The target was an HTH hxlR-type domain-containing protein from Bacillota.

Target sequence: MIEYKNKKYVCLLDLGFETIRGKWKSIIICHLYKGPKRFLELQRVTSGVSQKVLTEKLKELEEEEIVERIVYAEVPPRVEYKLSEKGRELGKAMKLIEEWSVKYYGNK

Starting nanobody, numbered sequentially along the chain: QVQLVETGGGLVQPGGSLRLSCTASGFTFSYFLPTWYRQAPGKQRELVAVIDGRDGTTNYTDSVRGRFTISRDNTKNMVYLQMNSLKPEDTAVYYCNVEDLDSWGQGTQVTVSS

Modelled complex:
């Protein structure tokens, strides 16, 4: 048993999958693997997500140090989201799953 | 669709005060960096004040620091600019926006003259 943030997990793989639980987190990671994105840009490529849900998932990914929110205090100011080093390593796993999906489902 | 509406402008004497309001539809200010800009005739649009909608952190251009206050009301999805000690140099059309949005509202005219 592994304990993390007051929850118990069977193993580290169980914990790993919990960090991307749900529909949107893995999709967000895959898009950010292609490069930093601004919030509305990210919403556009994650079709169907509300701004409320996107914000919630980004905050959760930030708390896990998978995503970084970078505020550039330039004129005009801008905010980008990008993968941390930890998040980029997880992104490689997501890319492998995507490639598997393309191989078995992509020519339909 | 995204829309921004600025209100509260007007004609005021030097030393006077005005309070500008910004409302938005199609997005929520609390997730962004709401920013006030102004554009005087023949000049480029310039940043005046910014507030981080998530944590309330503010910053100002030097010419307005101490005179203007940006604030937000997340329950009403509104952003404000309190302008005190107004000077003729503050005369401009004032706009609100958020980062990377490629559309602008009509703005609100502020005129400071004796």
């Amino acid at each position: 048993m592994i304990e993390y943030k007051n929850k118990k997990y069977v193993c580290l793989l169980d914990l790993g999958f919990e960090t991307i639980r749900g529909k949107w987190k893995s999709i967000i990671i895959c898009h950010l693997y292609k490069g930093p994105k601004r919030f509305l840009e990210l919403q556009r490529v994650t079709s169907g997500v509300s701004q409320k849900v996107l914000t919630e998932k980004l905050k959760e990914l930030e708390e896990e140090e998978i995503v970084e929110r970078i505020v550039y205090a330039e004129v005009p100011p801008r905010v980008e989201y990008k993968l941390s080093e930890k998040g980029r390593e997880l992104g490689k796993a997501m890319k492998l799953i995507e490639e598997w999906s393309v191989k078995y489902y992509g020519n339909k | 669709q995204v829309q921004l509406v600025e209100t509260g402008g007007g004609l005021v004497q030097p030393g006077g005060s005005l309070r500008l309001s910004c409302t938005a539809s199609g997005f929520t200010f609390s997730y962004f960096l709401p920013t006030w800009y102004r554009q005087a005739p023949g000049k480029q649009r310039e940043l005046v004040a910014v507030i981080d909608g998530r944590d309330g952190t503010t910053n100002y251009t030097d010419s307005v620091r101490g005179r203007f206050t940006i604030s937000r009301d997340n329950t009403k999805n509104m952003v404000y600019l309190q302008m005190n000690s107004l000077k003729p140099e503050d005369t401009a059309v004032y706009y609100c926006n958020v980062e990377d949005l490629d559309s602008w509202g009509q703005g609100t005219q502020v005129t400071v003259s004796s």

All structures were predicted, and every verdict on binding was computed from the modelled interface rather than measured.

## Trial 1: F27R, Y31R and D52L

Together, F27R and Y31R in CDR1 and D52L in CDR2 were expected to reduce affinity. In the starting design, Phe27 had only grazed target Gln51, Tyr31 had rested against target Gln51, Lys52 and Thr55, and Asp52 had formed a salt bridge with target Arg69. The variant could not be placed reliably, but losing an acid and adding positive charge may have suited this basic surface poorly.

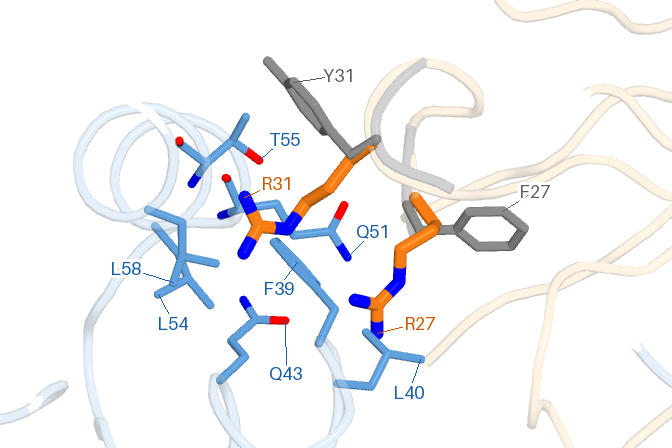
Y31R and F27R laid onto the earlier pose near target Phe39, Gln51 and Thr55, with old side chains gray, new ones orange and target residues blue. Only one of the repeated predictions is pictured each time, with dashes for its possible hydrogen bonds; some don't hold up in repeat predictions, and the text doesn't count them.

## Trial 2: T28Q and V50S

With T28Q in CDR1 and V50S in CDR2, predicted affinity stayed about level. Binder Thr28 had hydrogen-bonded to target Gln51 through the backbone, and Val50 had only brushed target Pro77. Neither side chain seemed critical, although the variant's pose was uncertain. The starting sequence remained the working design.

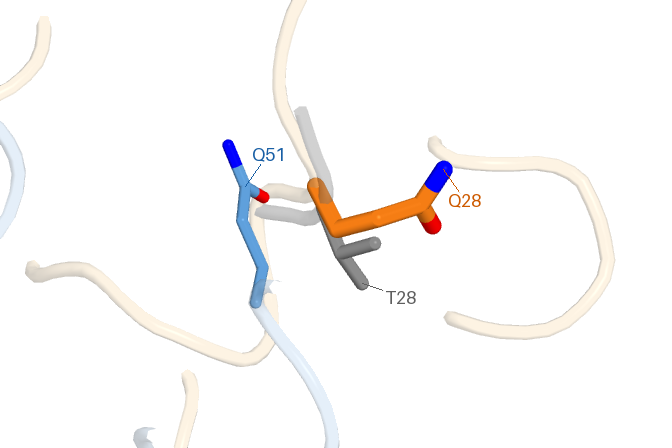
T28Q beside target Gln51.

## Trial 3: F32L and D52E

The variant carrying F32L and D52E was predicted to bind worse. Binder Phe32 had lain against target Phe39 and Leu40. Leucine offered a smaller hydrophobic surface there, while glutamate lengthened the acid that had paired with target Arg69. Without a dependable pose, neither substitution could be singled out.

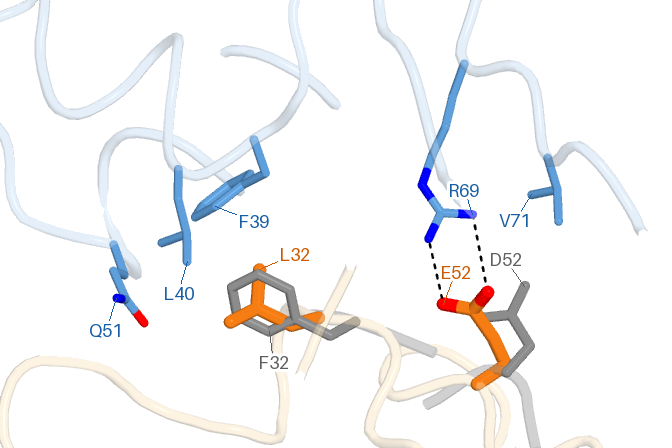
F32L and D52E with target Phe39, Leu40 and Arg69.

## Trial 4: G26I, D52Q and D100G

Combining G26I in CDR1, D52Q in CDR2 and D100G in CDR3 was expected to hurt. Binder Gly26 had made a backbone hydrogen bond to target Gln51, while Asp52 and Asp100 had paired with target Arg69 and Arg38, respectively. Removing those acids was a plausible cause, though the new arrangement was unresolved.

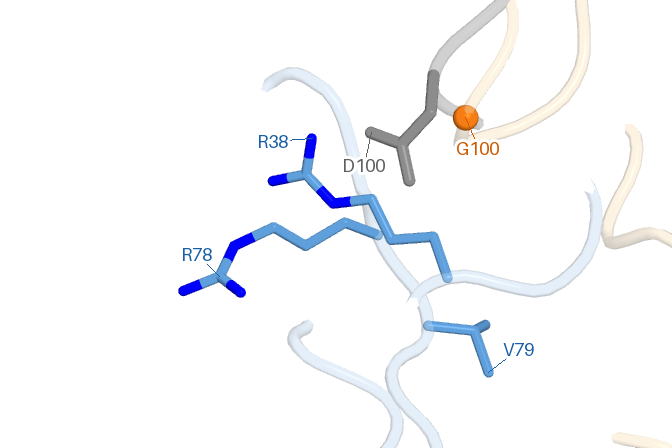
D100G laid onto the earlier pose near target Arg38, Arg78 and Val79.

## Trial 5: F32N and R54D

After F32N and R54D, predicted affinity fell. Asparagine put a polar group where the binder had met hydrophobic target Phe39 and Leu40. In CDR2, Arg54 had bridged to target Glu62 despite lying near the like charges of Lys59 and Arg69, and aspartate could not keep that bridge. These explanations were tentative because the model found no trustworthy placement.

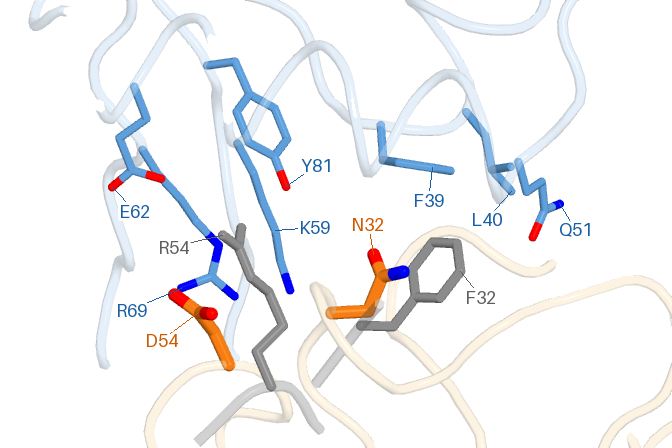
R54D and F32N with target Phe39, Leu40, Lys59, Glu62 and Arg69.

## Trial 6: T28S, F32M and R54F

T28S, F32M and R54F were jointly expected to reduce affinity. Serine trimmed binder position 28, methionine replaced the ring beside target Phe39, and phenylalanine removed the charge that had paired with target Glu62. The pose was again too uncertain to show which mattered.

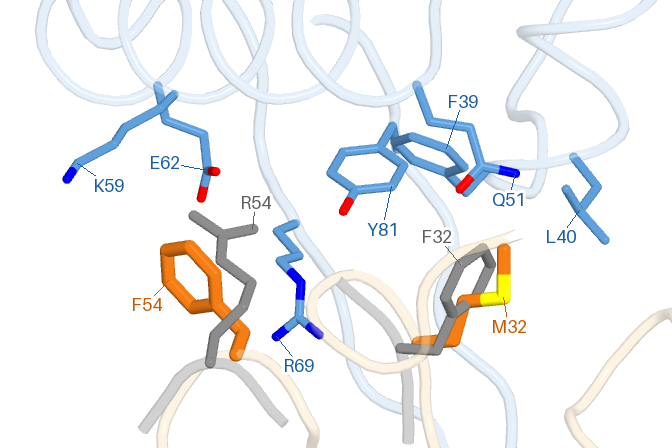
R54F and F32M with target Phe39, Leu40, Glu62 and Arg69.

## Trial 7: T35I

The single CDR1 substitution T35I was expected to enhance affinity. Threonine had scarcely reached target Pro77, whereas isoleucine settled against it. Exchanging a hydroxyl for more hydrocarbon probably suited the nonpolar proline ring. This variant became the working design.

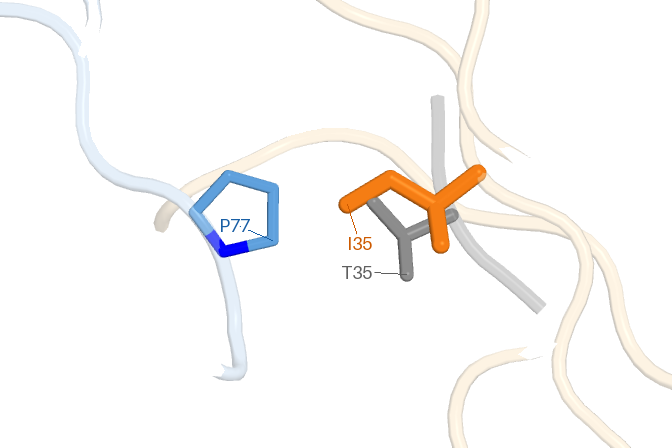
T35I beside target Pro77.

## Trial 8: G26M and Y31E

Predicted affinity rose with G26M and Y31E. Binder position 26 went from a marginal contact with target Gln51 to no consistent contact. Tyr31 had lain against target Gln51, Lys52 and Thr55; Glu31 instead met target Phe39 and Thr55, formed a salt bridge with Lys59, and hydrogen-bonded to Tyr81 and, through the backbone, Arg69. These polar contacts offered a likely explanation, though this trial did not separate the substitutions. Both were carried forward.

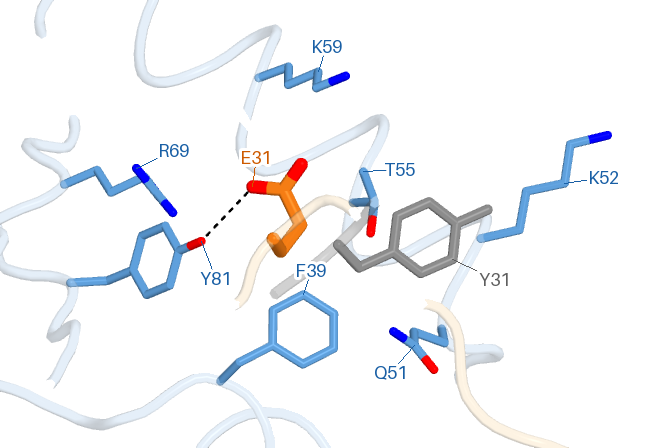
Y31E among target Phe39, Thr55, Lys59, Arg69 and Tyr81.

## Trial 9: F27A

On its own, F27A was expected to hurt. Binder Phe27 had only skimmed target Leu40 and Gln51. Alanine lay against target Gln51 and Lys52 and made a backbone hydrogen bond to Gln51, but binder Thr28 lost its equivalent bond and Glu99 left target Pro76. The local gains apparently did not offset the losses elsewhere.

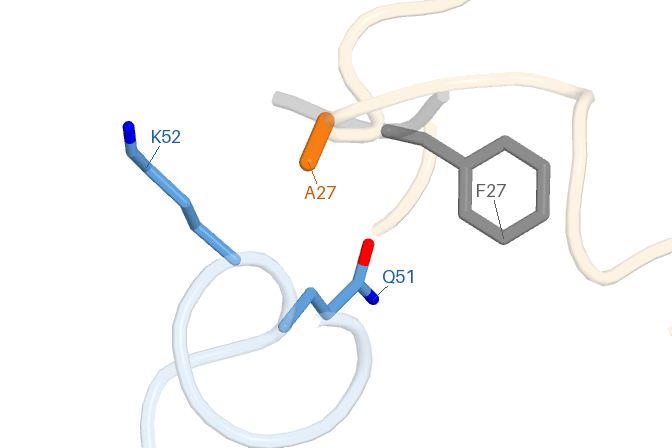
F27A near target Gln51 and Lys52, with the old binder laid onto the new pose.

## Trial 10: E31Y

The reversion E31Y was predicted to bind worse than the working design. Tyrosine touched target Lys59 and kept the backbone bond to Arg69, but gave up the salt bridge, the hydrogen bond to Tyr81 and the contacts with Phe39 and Thr55. In this background, glutamate appeared to be the better match and was retained.

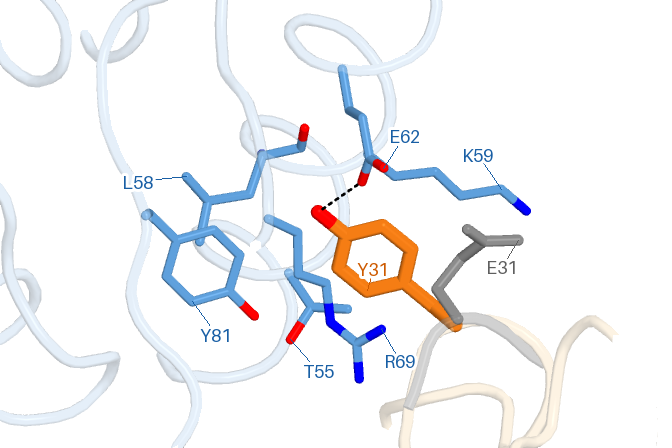
E31Y near target Lys59, Arg69 and Tyr81, with the old binder laid onto the new pose.

## Trial 11: R54E and D100Q

R54E with D100Q caused a large fall in predicted affinity. Binder Glu54 gained a salt bridge to target Arg69 but now lay near the like charge of Glu62, with which arginine had paired. Gln100 hydrogen-bonded to the backbone of target Phe39 and Leu40, yet could not preserve the salt bridge to Arg38. Binder Glu31 also lost its bridge to target Lys59. The disrupted charge pairs probably outweighed the new bonds.

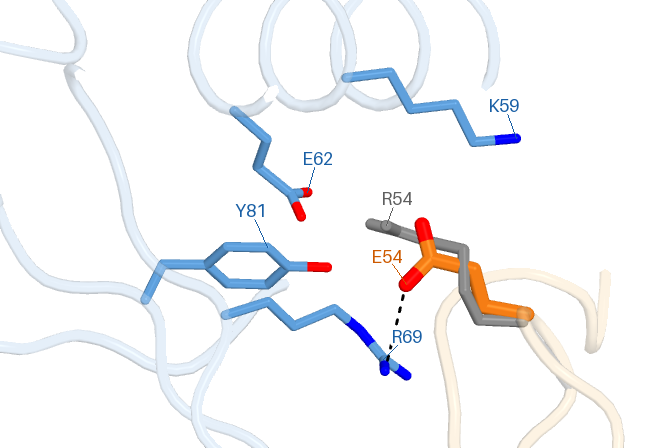
R54E among target Lys59, Glu62 and Arg69.

## Trial 12: F27A and E31Y

Paired together, F27A and E31Y were expected to reduce affinity. Binder Tyr31 contacted target Phe39, Thr55, Leu58, Lys59 and Tyr81 and hydrogen-bonded to Glu62, but lacked glutamate's salt bridge. Ala27 again gained a backbone bond to target Gln51 as Thr28 lost its own. The broad tyrosine contact was apparently insufficient compensation.

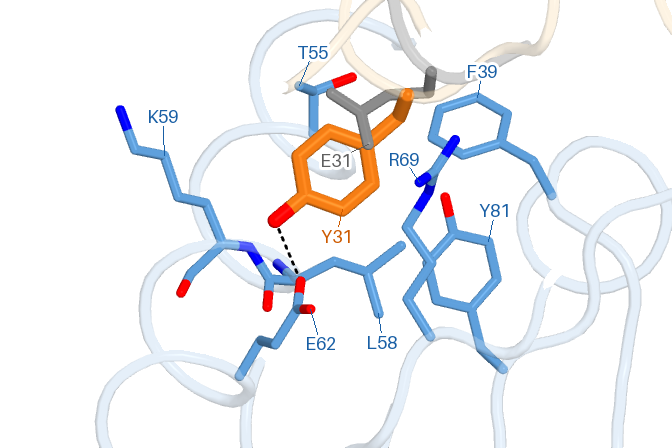
E31Y with target Phe39, Thr55, Leu58, Lys59, Glu62 and Tyr81.

## Trial 13: T28I

With T28I alone, predicted affinity fell. Isoleucine kept the backbone bond to target Gln51 and nestled against Gln51 and Lys52, but could not make threonine's side-chain hydrogen bond. That loss may have contributed, along with the separation of binder Glu31 from target Lys59 and of Glu99 from target Pro76.

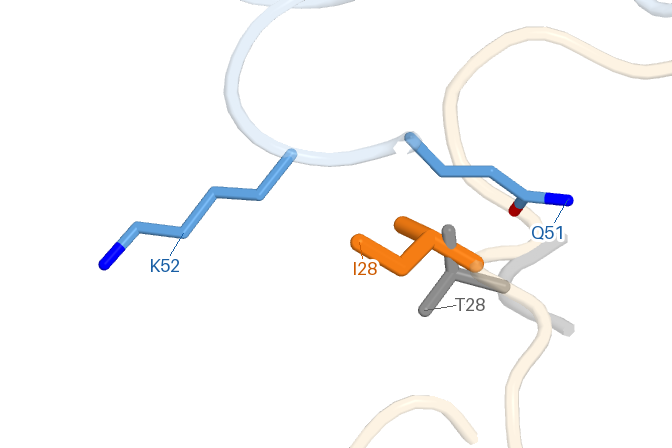
T28I beside target Gln51 and Lys52.

## Trial 14: T28I and E31Y

The combination of T28I and E31Y was predicted to bind better, although each had been unfavorable alone. The pose shifted, and binder position 28 left target Gln51. In place of glutamate's salt bridge, Tyr31 lay among target Thr55, Lys59, Glu62, Arg69 and Tyr81, hydrogen-bonding to Glu62 and keeping the backbone bond to Arg69.

Elsewhere, binder Val2 gained a backbone bond to target Gln51, Met26 reached target Lys52, and Leu47 met target Val75, while Asp52 lost its bridge to target Arg69. The benefit seemed to arise from the new arrangement as a whole, and both substitutions entered the working design.

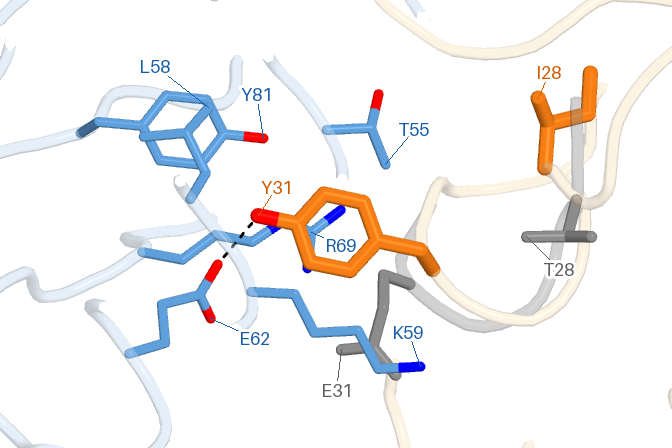
E31Y and T28I with target Thr55, Lys59, Glu62, Arg69 and Tyr81, the old binder laid onto the new pose.

## Trial 15: F27A, F32L and E99I

F27A and F32L, together with E99I in CDR3, were expected to help. Binder position 27, previously without a consistent partner, just reached target Lys52. Leu32 kept phenylalanine's contact with target Phe39 and added Thr55. Ile99 exchanged glutamate's salt bridge to target Arg69 and contact with Val79 for a nonpolar contact with Pro77. Meanwhile, binder Asp52 regained target Arg69 and Tyr31 reached target Leu58.

All three were retained, with none individually creditable. F27A and F32L had appeared in poorer variants earlier, so their effects may have depended on context.

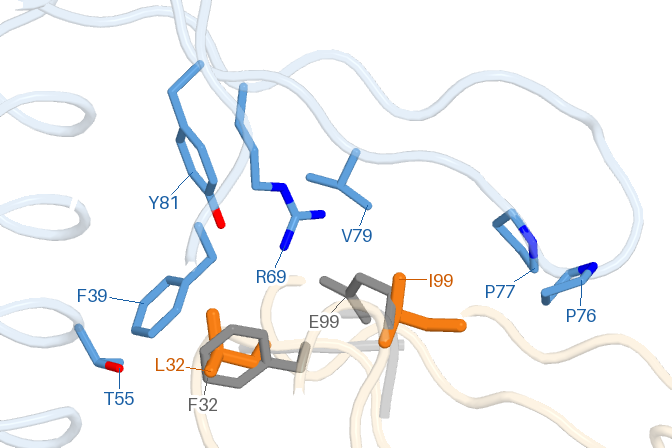
F32L and E99I with target Phe39, Thr55, Arg69, Pro77 and Val79.

## Trial 16: I35Y and D100K

Predicted affinity fell sharply with I35Y and D100K. Binder Ile35 had by now only grazed target Pro76, while Asp100 still formed a salt bridge with target Arg38. Lysine would have turned that attraction into repulsion, and tyrosine may have been too bulky, but no reliable pose was available to confirm either idea.

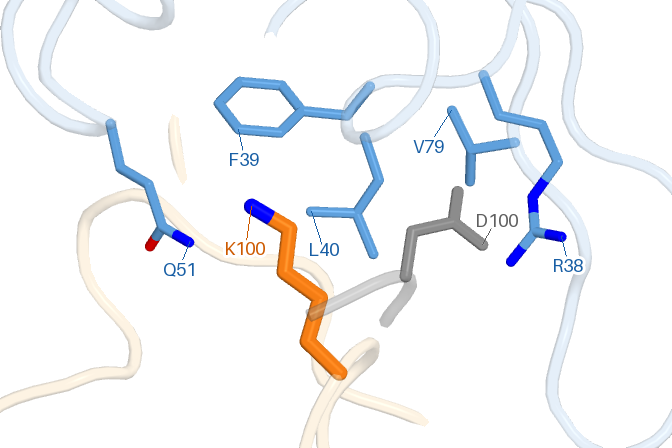
D100K near target Arg38, Phe39 and Leu40.

## What the predictions favored

The best design came from trial 15 and carried G26M, F27A, T28I, F32L, T35I and E99I. Its interface was modelled with confidence, and it was predicted to bind far better than the starting nanobody.

Final sequence: QVQLVETGGGLVQPGGSLRLSCTASMAIFSYLLPIWYRQAPGKQRELVAVIDGRDGTTNYTDSVRGRFTISRDNTKNMVYLQMNSLKPEDTAVYYCNVIDLDSWGQGTQVTVSS

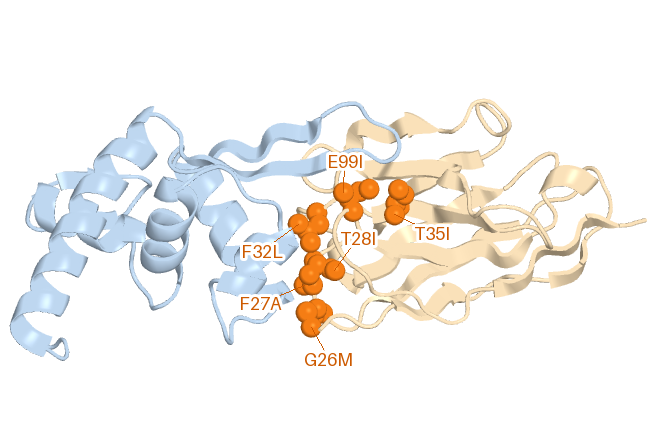
The final complex, with the target pale blue, the binder pale orange and side chains that differ from the start as orange spheres.

The predictions favored hydrophobic side chains at two patches. Binder Leu32 and Leu101 covered target Phe39, with Leu101 also reaching Leu40. Binder Leu33, Leu47 and Ile99 covered the strand and loop bearing target Val71, Val75, Pro76, Pro77 and Val79, a region where isoleucine had also been preferable to threonine at binder position 35.

In the final pose, binder Tyr31 spanned the target helix from Thr55 to Glu62 and reached Arg69 and Tyr81, although glutamate had been favored there before the shift. Binder Gln1, Val2 and Met26 engaged target Gln51.

Charge complementarity completed the interface, with binder Asp52 facing target Arg69, Arg54 facing target Glu62, and Asp100 facing target Arg38. Every variant that altered any of these binder residues was predicted to bind worse, though always alongside other substitutions. The predictions therefore favored keeping these pairs and, above all, avoiding charge reversals at binder positions 54 and 100.